The starting design was an 81-residue helical minibinder that lay against a phosphoribosyltransferase from Geminocystaceae. Its second helix made most of the contacts, with help from the following loop and the third helix. All structures and binding outcomes here come from prediction, and none was measured.

Target sequence: MEKNQEKQLVCGWEEFWGCCETVAQAMINNHQSYTQAIAIVRGGYYLGDYLSRRFQIPLGVIATKSYSESNHQQEELIIGELSWVQKPYGKILLVDDLVDTGITLKAIKNKLIQEYEVEVDTAVIWQKSHAQFQPDYYHSVTPSDCWIIQPFEI

Starting design: GIDELEKKLNEALSKLRVPIYRTKANKLLKAVEDYKEGLVSKERVKNVAEEILELVKDRKSEDAKAIKERAEEILDYLKKN

Predicted structure:
């Protein structure tokens, strides 16, 4: 049986910024406002910066490192310190570029809620059809076997 | 059918005032759309609907009741289909 290994979505900068605006418009059309965007870096930086500028809100960043050692029962996740110039309060927009399983996004959302007692909406550009945690806002769902090539990965 | 429930959810969304209820209703609406397009399973729609029920379990406002009813209707549909 032939593998579907050439299934790719190549996203250039113009398309990427269009996806970002689509996500922003969904929030605008749904009458949402946020006090701060927090980007999960590196992947979430560009969407986070876009939304930060689009809504004129501060941008914080948080880095993660995950261990995916073929342990089917668990995934090890290291969450770095949140870097901010405005202490999180009110309603936070947590962003990443893509959700595969959603484990990272969910863990960081819960950490923010617990640590700062904030409300958190989540946004990404793409989520895989197999994702177990669904972001609040996203541009599109991609098949599990689709490889997304982003403009900053060239 | 699911098309009618999607329409009712969209109508309810247009009247919701509470920001987080609007977020979750929009999330459910998009999940239903993705499900109808074959992009996600009914379990994904179920999970979003259940998230709404948990959110509003102790709330009695008109907005909370409206979104609760829409989520319950969708869950009932998924059980039968």
């Amino acid at each position: 049986m032939e593998k579907n290994q050439e299934k790719q979505l190549v996203c250039g900068w113009e398309e990427f910024w269009g996806c970002c605006e689509t996500v922003a418009q969904a929030m605008i059309n749904n009458h949402q406002s946020y006090t701060q965007a927090i980007a999960i870096v590196r992947g979430g930086y560009y969407l986070g910066d876009y939304l930060s500028r689009r809504f004129q809100i501060p941008l914080g960043v948080i880095a993660t490192k995950s261990y995916s050692e073929s342990n089917h029962q668990q995934e090890e996740l290291i969450i770095g310190e949140l870097s901010w110039v405005q202490k999180p309060y009110g309603k936070i927009l947590l962003v990443d570029d893509l959700v595969d399983t959603g484990i990272t996004l969910k863990a960081i959302k819960n950490k923010l809620i617990q640590e700062y007692e904030v409300e958190v909406d989540t946004a990404v550009i793409w989520q895989k059809s197999h994702a177990q945690f669904q972001p609040d806002y996203y541009h599109s769902v991609t098949p599990s076997d689709c490889w997304i090539i982003q403009p900053f990965e060239i | 059918g699911i098309d009618e429930l999607e329409k009712k959810l969209n109508e309810a969304l247009s009247k919701l005032r509470v920001p987080i209820y609007r977020t979750k209703a929009n999330k459910l609406l998009k999940a239903v759309e993705d499900y109808k397009e074959g992009l996600v399973s009914k379990e994904r729609v179920k999970n979003v609907a259940e998230e709404i029920l948990e959110l509003v379990k102790d709330r009695k406002s008109e907005d909370a009741k409206a979104i609760k009813e829409r989520a319950e209707e969708i869950l009932d549909y998924l059980k039968k289909n």

At one end of the interface, the binder's Pro19, Arg22 and Asn26 met the target's Asn30, His31 and Gln32, where a helix runs into a loop. In the middle, binder Thr23 hydrogen-bonded to target Gln32, Asp121 and Tyr137, while binder Lys24 and Lys27 formed salt bridges with target Asp136. Farther along, the binder's Lys30, Asp34, Leu39 and Val40 covered the target's Tyr138, His139 and Val141. Each round of mutation began from the best design so far, the parent sequence.

The first round tried Arg44Met, in the binder's third helix, and it plainly favored predicted binding. The arginine had hydrogen-bonded to the target's Gln127 and the backbone of Ser129. Methionine gave up both bonds and settled against target Ala131 and Gln134, which suggests that this stretch of loop suits a flexible, nonpolar side chain. Contacts also shifted at the far end, where binder Pro19 now rested on target His31 and Gln32. The variant became the parent sequence.

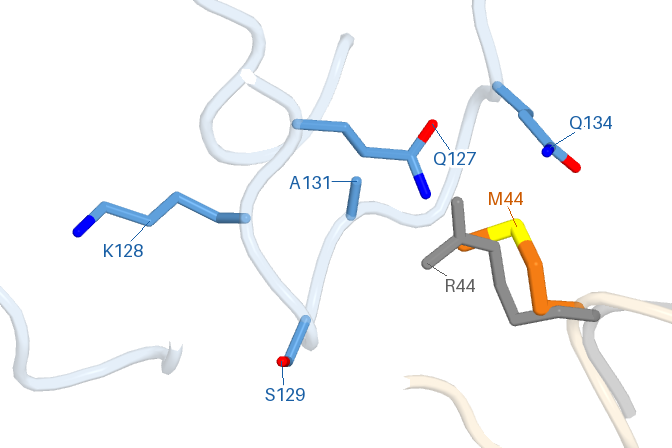
Arg44Met near target Gln127, Ser129, Ala131 and Gln134, with the old side chain in gray, the new one in orange and target residues in blue. The close-ups each come from a single predicted structure, whose polar contacts are dashed; the discussion ignores those that don't recur across predictions.

With Asp34Ser, predicted affinity trailed that of the parent sequence. Asp34, on the second helix, had hydrogen-bonded to target Tyr138 and leaned on Val141. Serine only grazed them, probably because it is too short to span the gap. The bond from binder Lys30 to the target's His139 backbone went too, as did the contact between binder Val40 and target Val141.

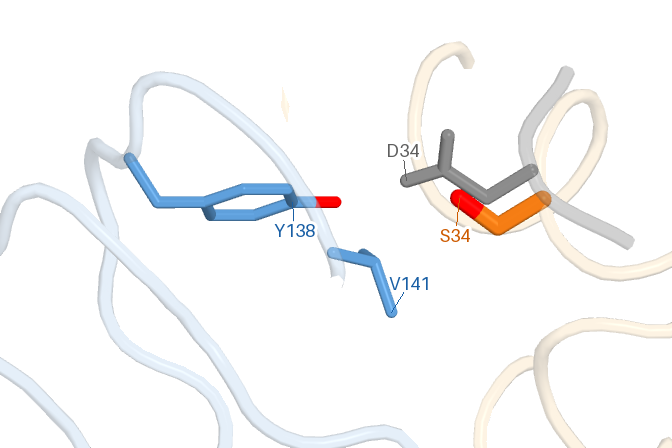
Asp34Ser beside target Tyr138 and Val141.

Next came Lys27Ile, which the model suggested left affinity far lower than before. In the middle of the second helix, lysine had lain along the target's Gln134 and Asp136, bonding to the backbone of the first and pairing with the charge of the second. Isoleucine can do neither. No reliable bound structure emerged, so the loss of those interactions is a likely explanation, though not one that could be inspected.

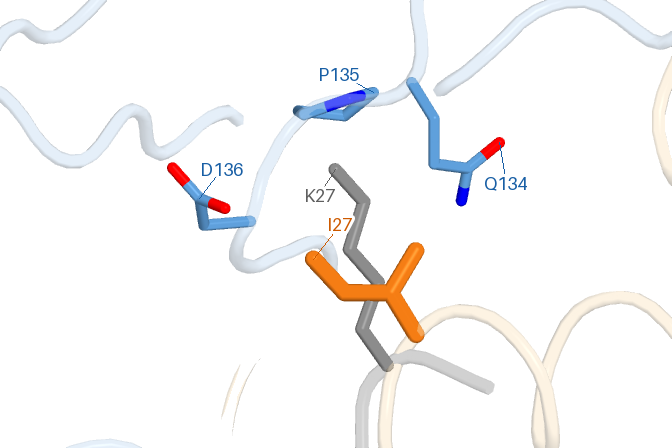
Lys27Ile with target Gln134, Pro135 and Asp136.

Think of Thr23Asn, the fourth round, as a downgrade to predicted binding. In the parent sequence, threonine hydrogen-bonded to the target's Gln32 and Tyr137 and also nestled against that tyrosine. Asparagine traded all this for a hydrogen bond to target Asp121, and binder Pro19 and Arg22 lost contacts nearby. Being polar was apparently not enough: threonine's compact pairing of a hydroxyl and a methyl seemed to fit better.

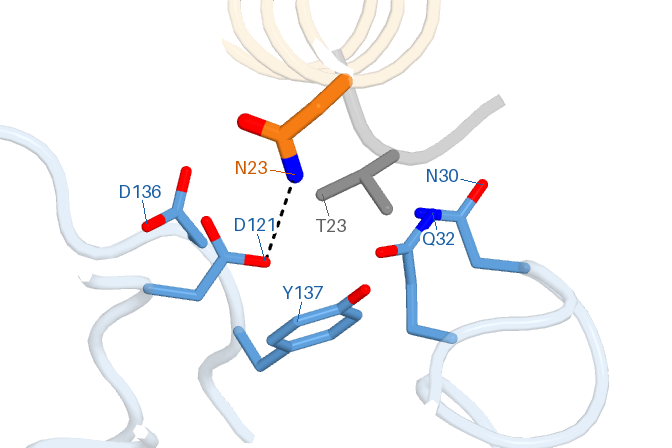
Thr23Asn among target Asn30, Gln32, Asp121, Asp136 and Tyr137.

In silico, the Val18Glu variant's affinity improved over the parent sequence. Position 18 sits in the loop just before the binder's second helix, and neither residue touched the target consistently, so the contacts do not explain the gain. An acidic residue near the start of a helix can stabilize it, but that is only a guess here. Glu18 joined Met44 in the parent sequence.

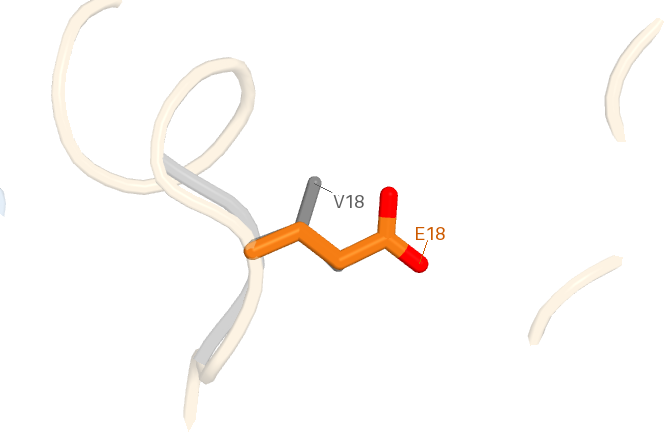
Val18Glu, with no target residue close enough to be drawn.

In the modelled complex, the Lys30Arg variant bound less favorably than the parent sequence. Lys30, on the second helix, had lain against target Tyr138 and bonded to the backbone of His139. Arginine kept both interactions and added a bond to the Tyr138 backbone, though binder Asp34 lost touch with target Val141. The bulkier head group may have unsettled its neighbors, and the extra hydrogen bond brought no net reward.

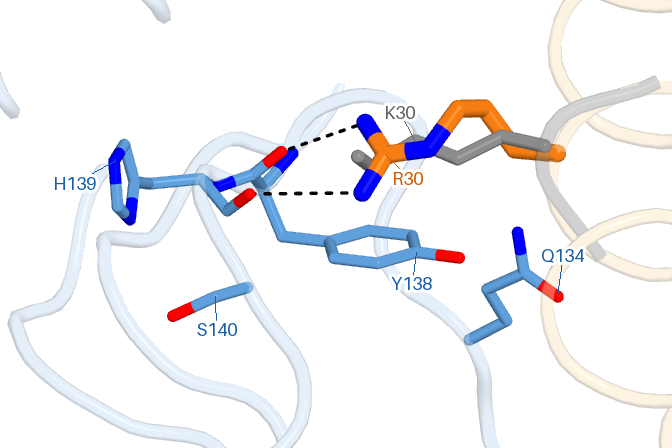
Lys30Arg with target Gln134, Tyr138, His139 and Ser140.

Thr23Tyr, back in the central part of the interface, strongly disfavored predicted binding. The model could not place this variant on the target with confidence. A large aromatic ring probably has no room where threonine tucked in beside the target's Gln32 and Tyr137. Together with the asparagine result, this pointed to a site particular about size and shape.

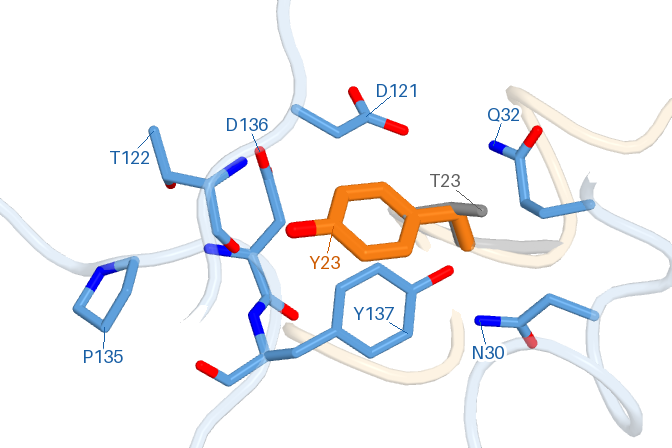
Thr23Tyr laid onto the parent's pose, among target residues including Gln32, Asp121 and Tyr137.

The computed affinity conferred by Leu39Ile fell below that of the parent sequence. In the loop after the second helix, Leu39 had touched target Val141 and, by this stage, used its backbone to hydrogen-bond to target Ser129. Isoleucine kept only the Val141 contact, and binder Asp34 slipped off that same valine. The two side chains are equally greasy, so isoleucine's branch next to the backbone may have been awkward for the loop.

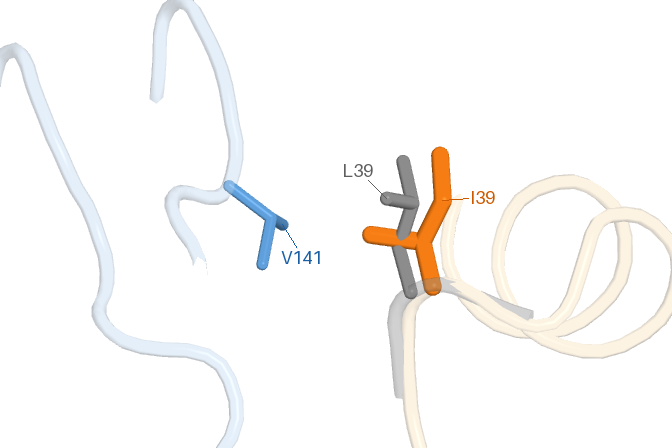
Leu39Ile next to target Val141.

For Lys30Leu, the model put affinity far lower than before and gave no dependable binding pose. Leucine might in principle cover the target's Tyr138, but it is shorter than lysine and has no amine to offer the His139 backbone. With arginine also falling short, the position seemed to prefer a slender chain with a polar tip.

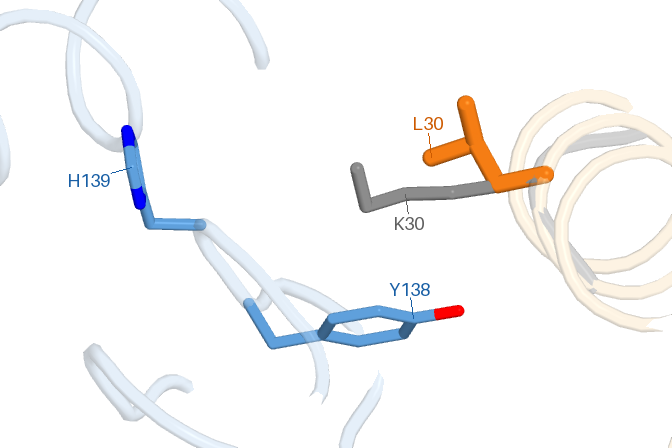
Lys30Leu laid onto the parent's pose, beside target Tyr138 and His139.

The tenth round, Glu51Gln, amounted to a downgrade in predicted binding. Glu51, on the third helix, had sat near the target's Asp136, placing two negative charges close together. Glutamine removed that apparent repulsion and made no lasting contact of its own. The interface does not account for the decline, though the glutamate may have had a job within the binder, such as steadying nearby lysines.

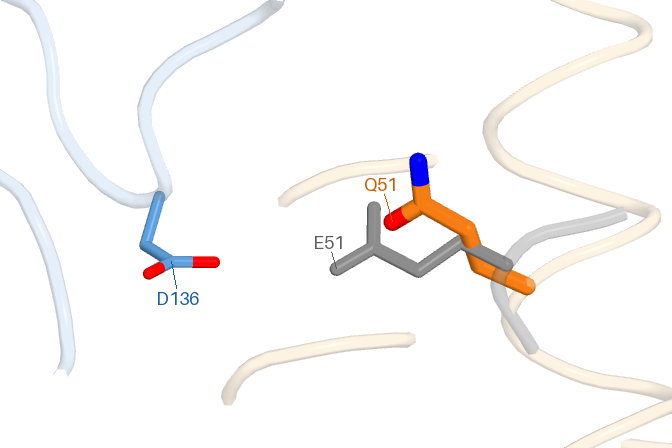
Glu51Gln near target Asp136.

With Glu51Val, computed affinity declined sharply relative to the parent sequence. This mutation also removed the charge near target Asp136, yet no trustworthy complex was predicted. Valine is a poorer helix former than glutamate or glutamine, which might explain the larger penalty. In neither case did neutralizing the seeming mismatch pay off.

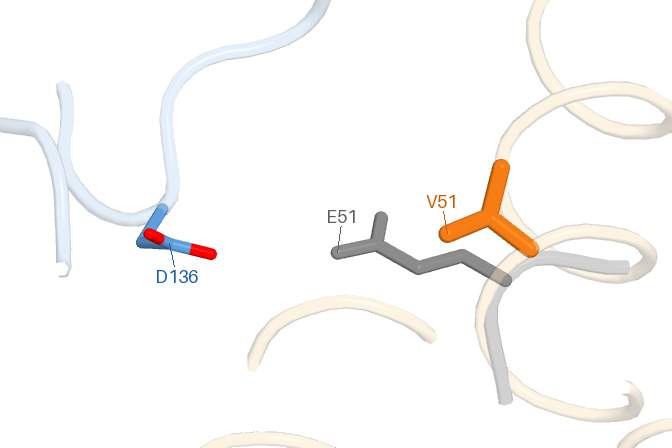
Glu51Val laid onto the parent's pose, near target Asp136.

The Arg22Tyr variant was predicted to bind less favorably than the parent sequence. Early in the second helix, Arg22 had stretched across the target's Asn30 and His31 to hydrogen-bond with the backbone of Asn29. Tyrosine still covered Asn30 and His31 but lost the bond, and binder Pro19 came away from target Gln32. Exposed carbonyls at the end of a helix are good partners for arginine, and a ring was probably a poor substitute.

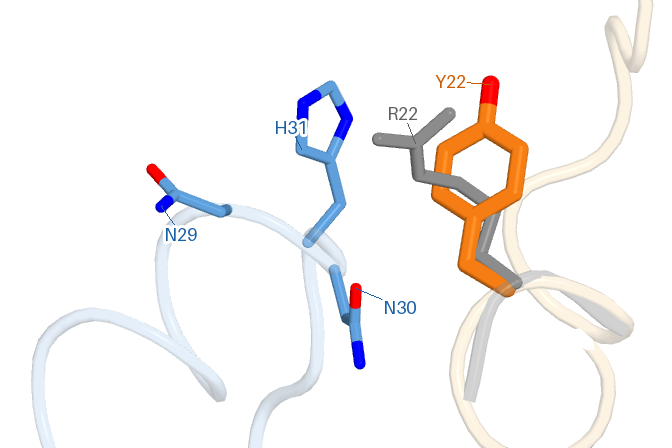
Arg22Tyr with target Asn29, Asn30 and His31.

Arg22His, at the same position, heavily disfavored modelled binding. Like tyrosine, histidine rested on target Asn30 and His31 without bonding to Asn29. This time binder Pro19 stopped nestling against both His31 and Gln32 of the target, though it gained a backbone bond to Gln32. Shorter reach and looser packing could explain the larger drop.

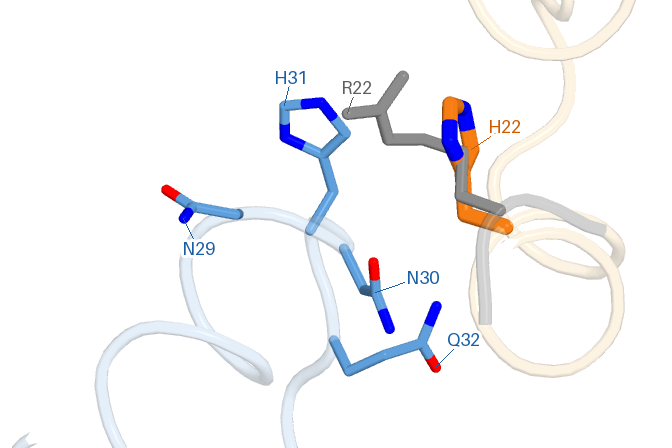
Arg22His with target Asn29, Asn30, His31 and Gln32.

The predicted affinity of the double mutant Arg22Lys/Lys24Ile trailed far behind that of the parent sequence. Lysine at position 22 kept the positive charge but merely brushed the target's Asn30 and His31, with no bond to Asn29. Isoleucine at position 24, on the same helix, gave up the salt bridge to target Asp136 and found no new partner. Neither mutation was tried alone, so the blame cannot be divided.

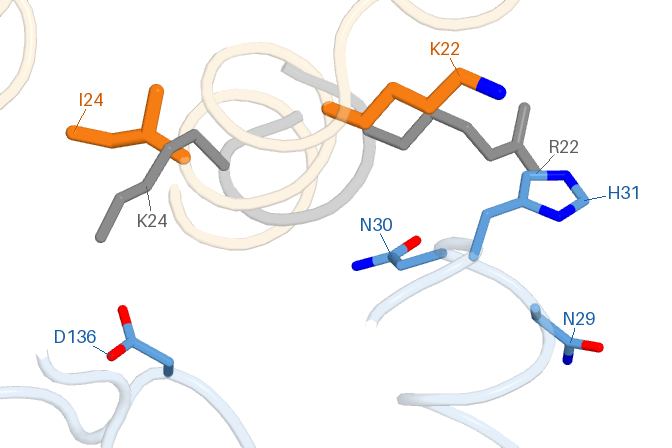
Arg22Lys/Lys24Ile with target Asn29, Asn30, His31 and Asp136.

The model suggested that Asp34Ile/Leu39Tyr also left affinity far lower than before. Ile34 still touched the target's Val141 but could not hydrogen-bond to Tyr138. Tyr39 made only glancing contact with target Ser129 and Val141, where leucine had engaged both, and binder Val40 lost its hold on Val141. More hydrophobic bulk did not produce a tighter fit, although either mutation could have been responsible.

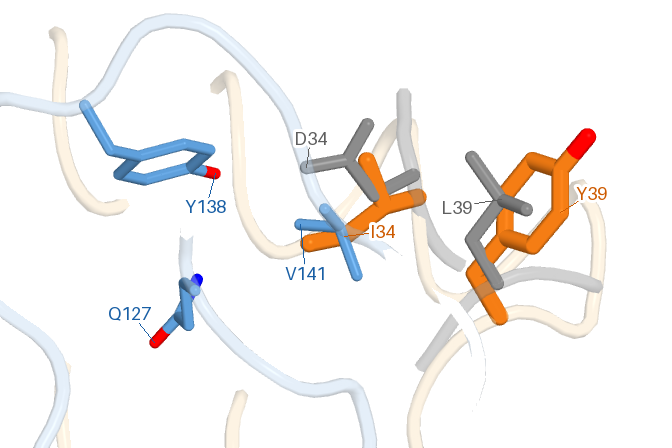
Asp34Ile/Leu39Tyr with target Gln127, Tyr138 and Val141.

Think of Lys30Pro/Asp34Ser as a large downgrade to predicted binding. The pair removed both side chains that had engaged the target's Tyr138, and the binder could no longer be positioned reliably. Asp34Ser alone had carried a smaller penalty in an earlier parent sequence, so proline probably added to the damage. It lacks the backbone hydrogen a helix needs and could have kinked the main binding helix.

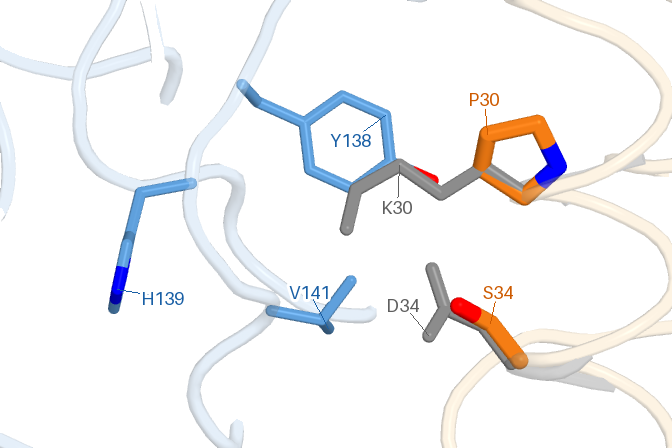
Lys30Pro/Asp34Ser laid onto the parent's pose, beside target Tyr138, His139 and Val141.

In silico, the Ile20Glu variant's affinity was about on par with the parent sequence. Ile20, near the start of the second helix, had only skimmed target Gln32. Glutamate brought a negative charge close to the target's Glu119 at no evident cost, perhaps because side chains at this edge of the interface can turn toward solvent. The mutation was not carried forward.

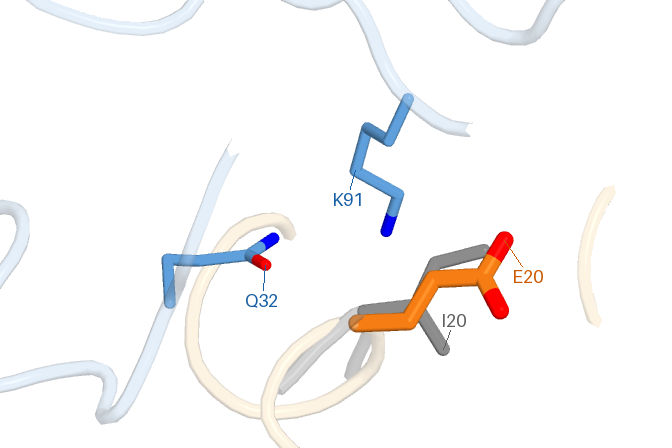
Ile20Glu near target Gln32 and Lys91.

In the modelled complex, the Leu39Ala variant bound about as favorably as the parent sequence. Alanine still touched target Val141, although the backbone bond to target Ser129 disappeared. Isoleucine had lost that bond too, so its absence alone is unlikely to explain the earlier penalty. The loop seemed to care more about shape than side-chain size. The parent sequence kept its leucine.

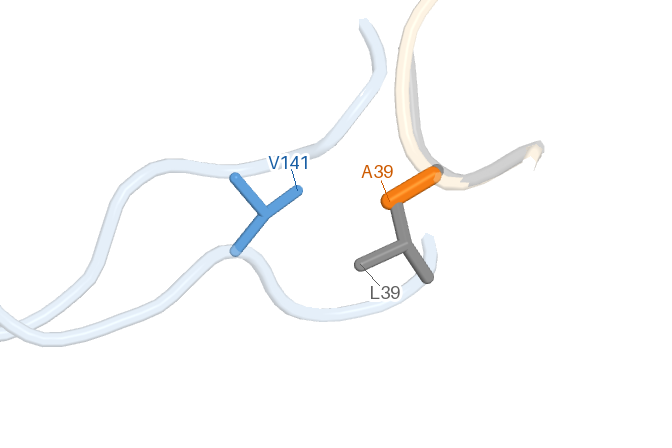
Leu39Ala next to target Val141.

Ile20Thr/Lys24Ser, both on the second helix, favored predicted binding. Thr20 replaced a faint contact with target Gln32 by a hydrogen bond to Lys91, on a target strand. Ser24 surrendered the salt bridge to target Asp136 and made no steady contact. Elsewhere, binder Lys27 gained a backbone bond to target Gln134, Met44 spread onto target Gln132 and Phe133, and Glu51 no longer sat close to target Asp136. The binder may have settled into a better position, but neither mutation can be credited alone. Both were kept.

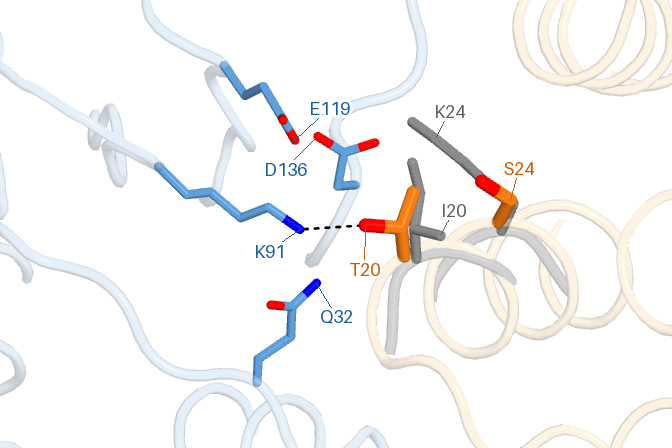
Ile20Thr/Lys24Ser with target Gln32, Lys91, Glu119 and Asp136.

That variant was the best design overall. It carried Val18Glu/Ile20Thr/Lys24Ser/Arg44Met, had a confidently modelled interface, and was predicted to bind far better than the starting design.

Final design: GIDELEKKLNEALSKLREPTYRTSANKLLKAVEDYKEGLVSKEMVKNVAEEILELVKDRKSEDAKAIKERAEEILDYLKKN

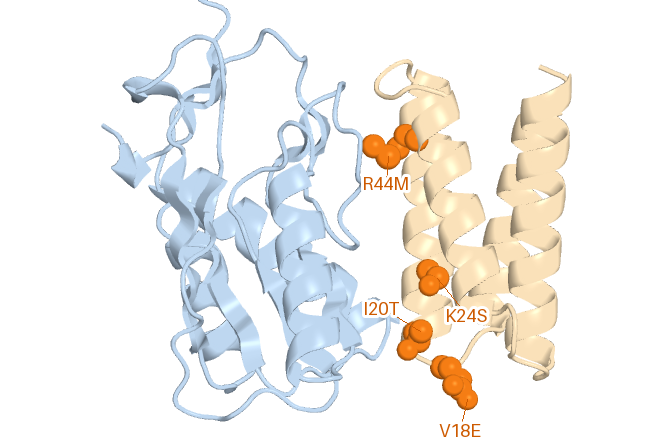
The whole final complex, with the target in pale blue, the binder in pale orange and the side chains that differ from the start as orange spheres.

For this target, the predictions favor a helix that presents a precise row of polar side chains. Binder position 22 needs arginine's reach to the target's Asn29 backbone, and position 23 a compact threonine between target Gln32 and Tyr137. Lysine is preferred at 27, against target Gln134 and Asp136, and at 30, over target Tyr138, which also takes a hydrogen bond from an aspartate at 34. Nonpolar contacts complete the surface: methionine at 44 along the target loop from Ala131 to Gln134, and leucine or alanine at 39 beside Val40, against target Val141.

At the edges, the models favor glutamate at binder position 18, and threonine at 20 together with serine at 24, so the second salt bridge to target Asp136 appears dispensable. They argue against rings at 22 or 23, hydrophobic replacements for the lysines at 27 and 30, isoleucine at 39, and proline in the middle of the binding helix. They also favor leaving the binder's Glu51 in place, even when its charge looks mismatched with the target.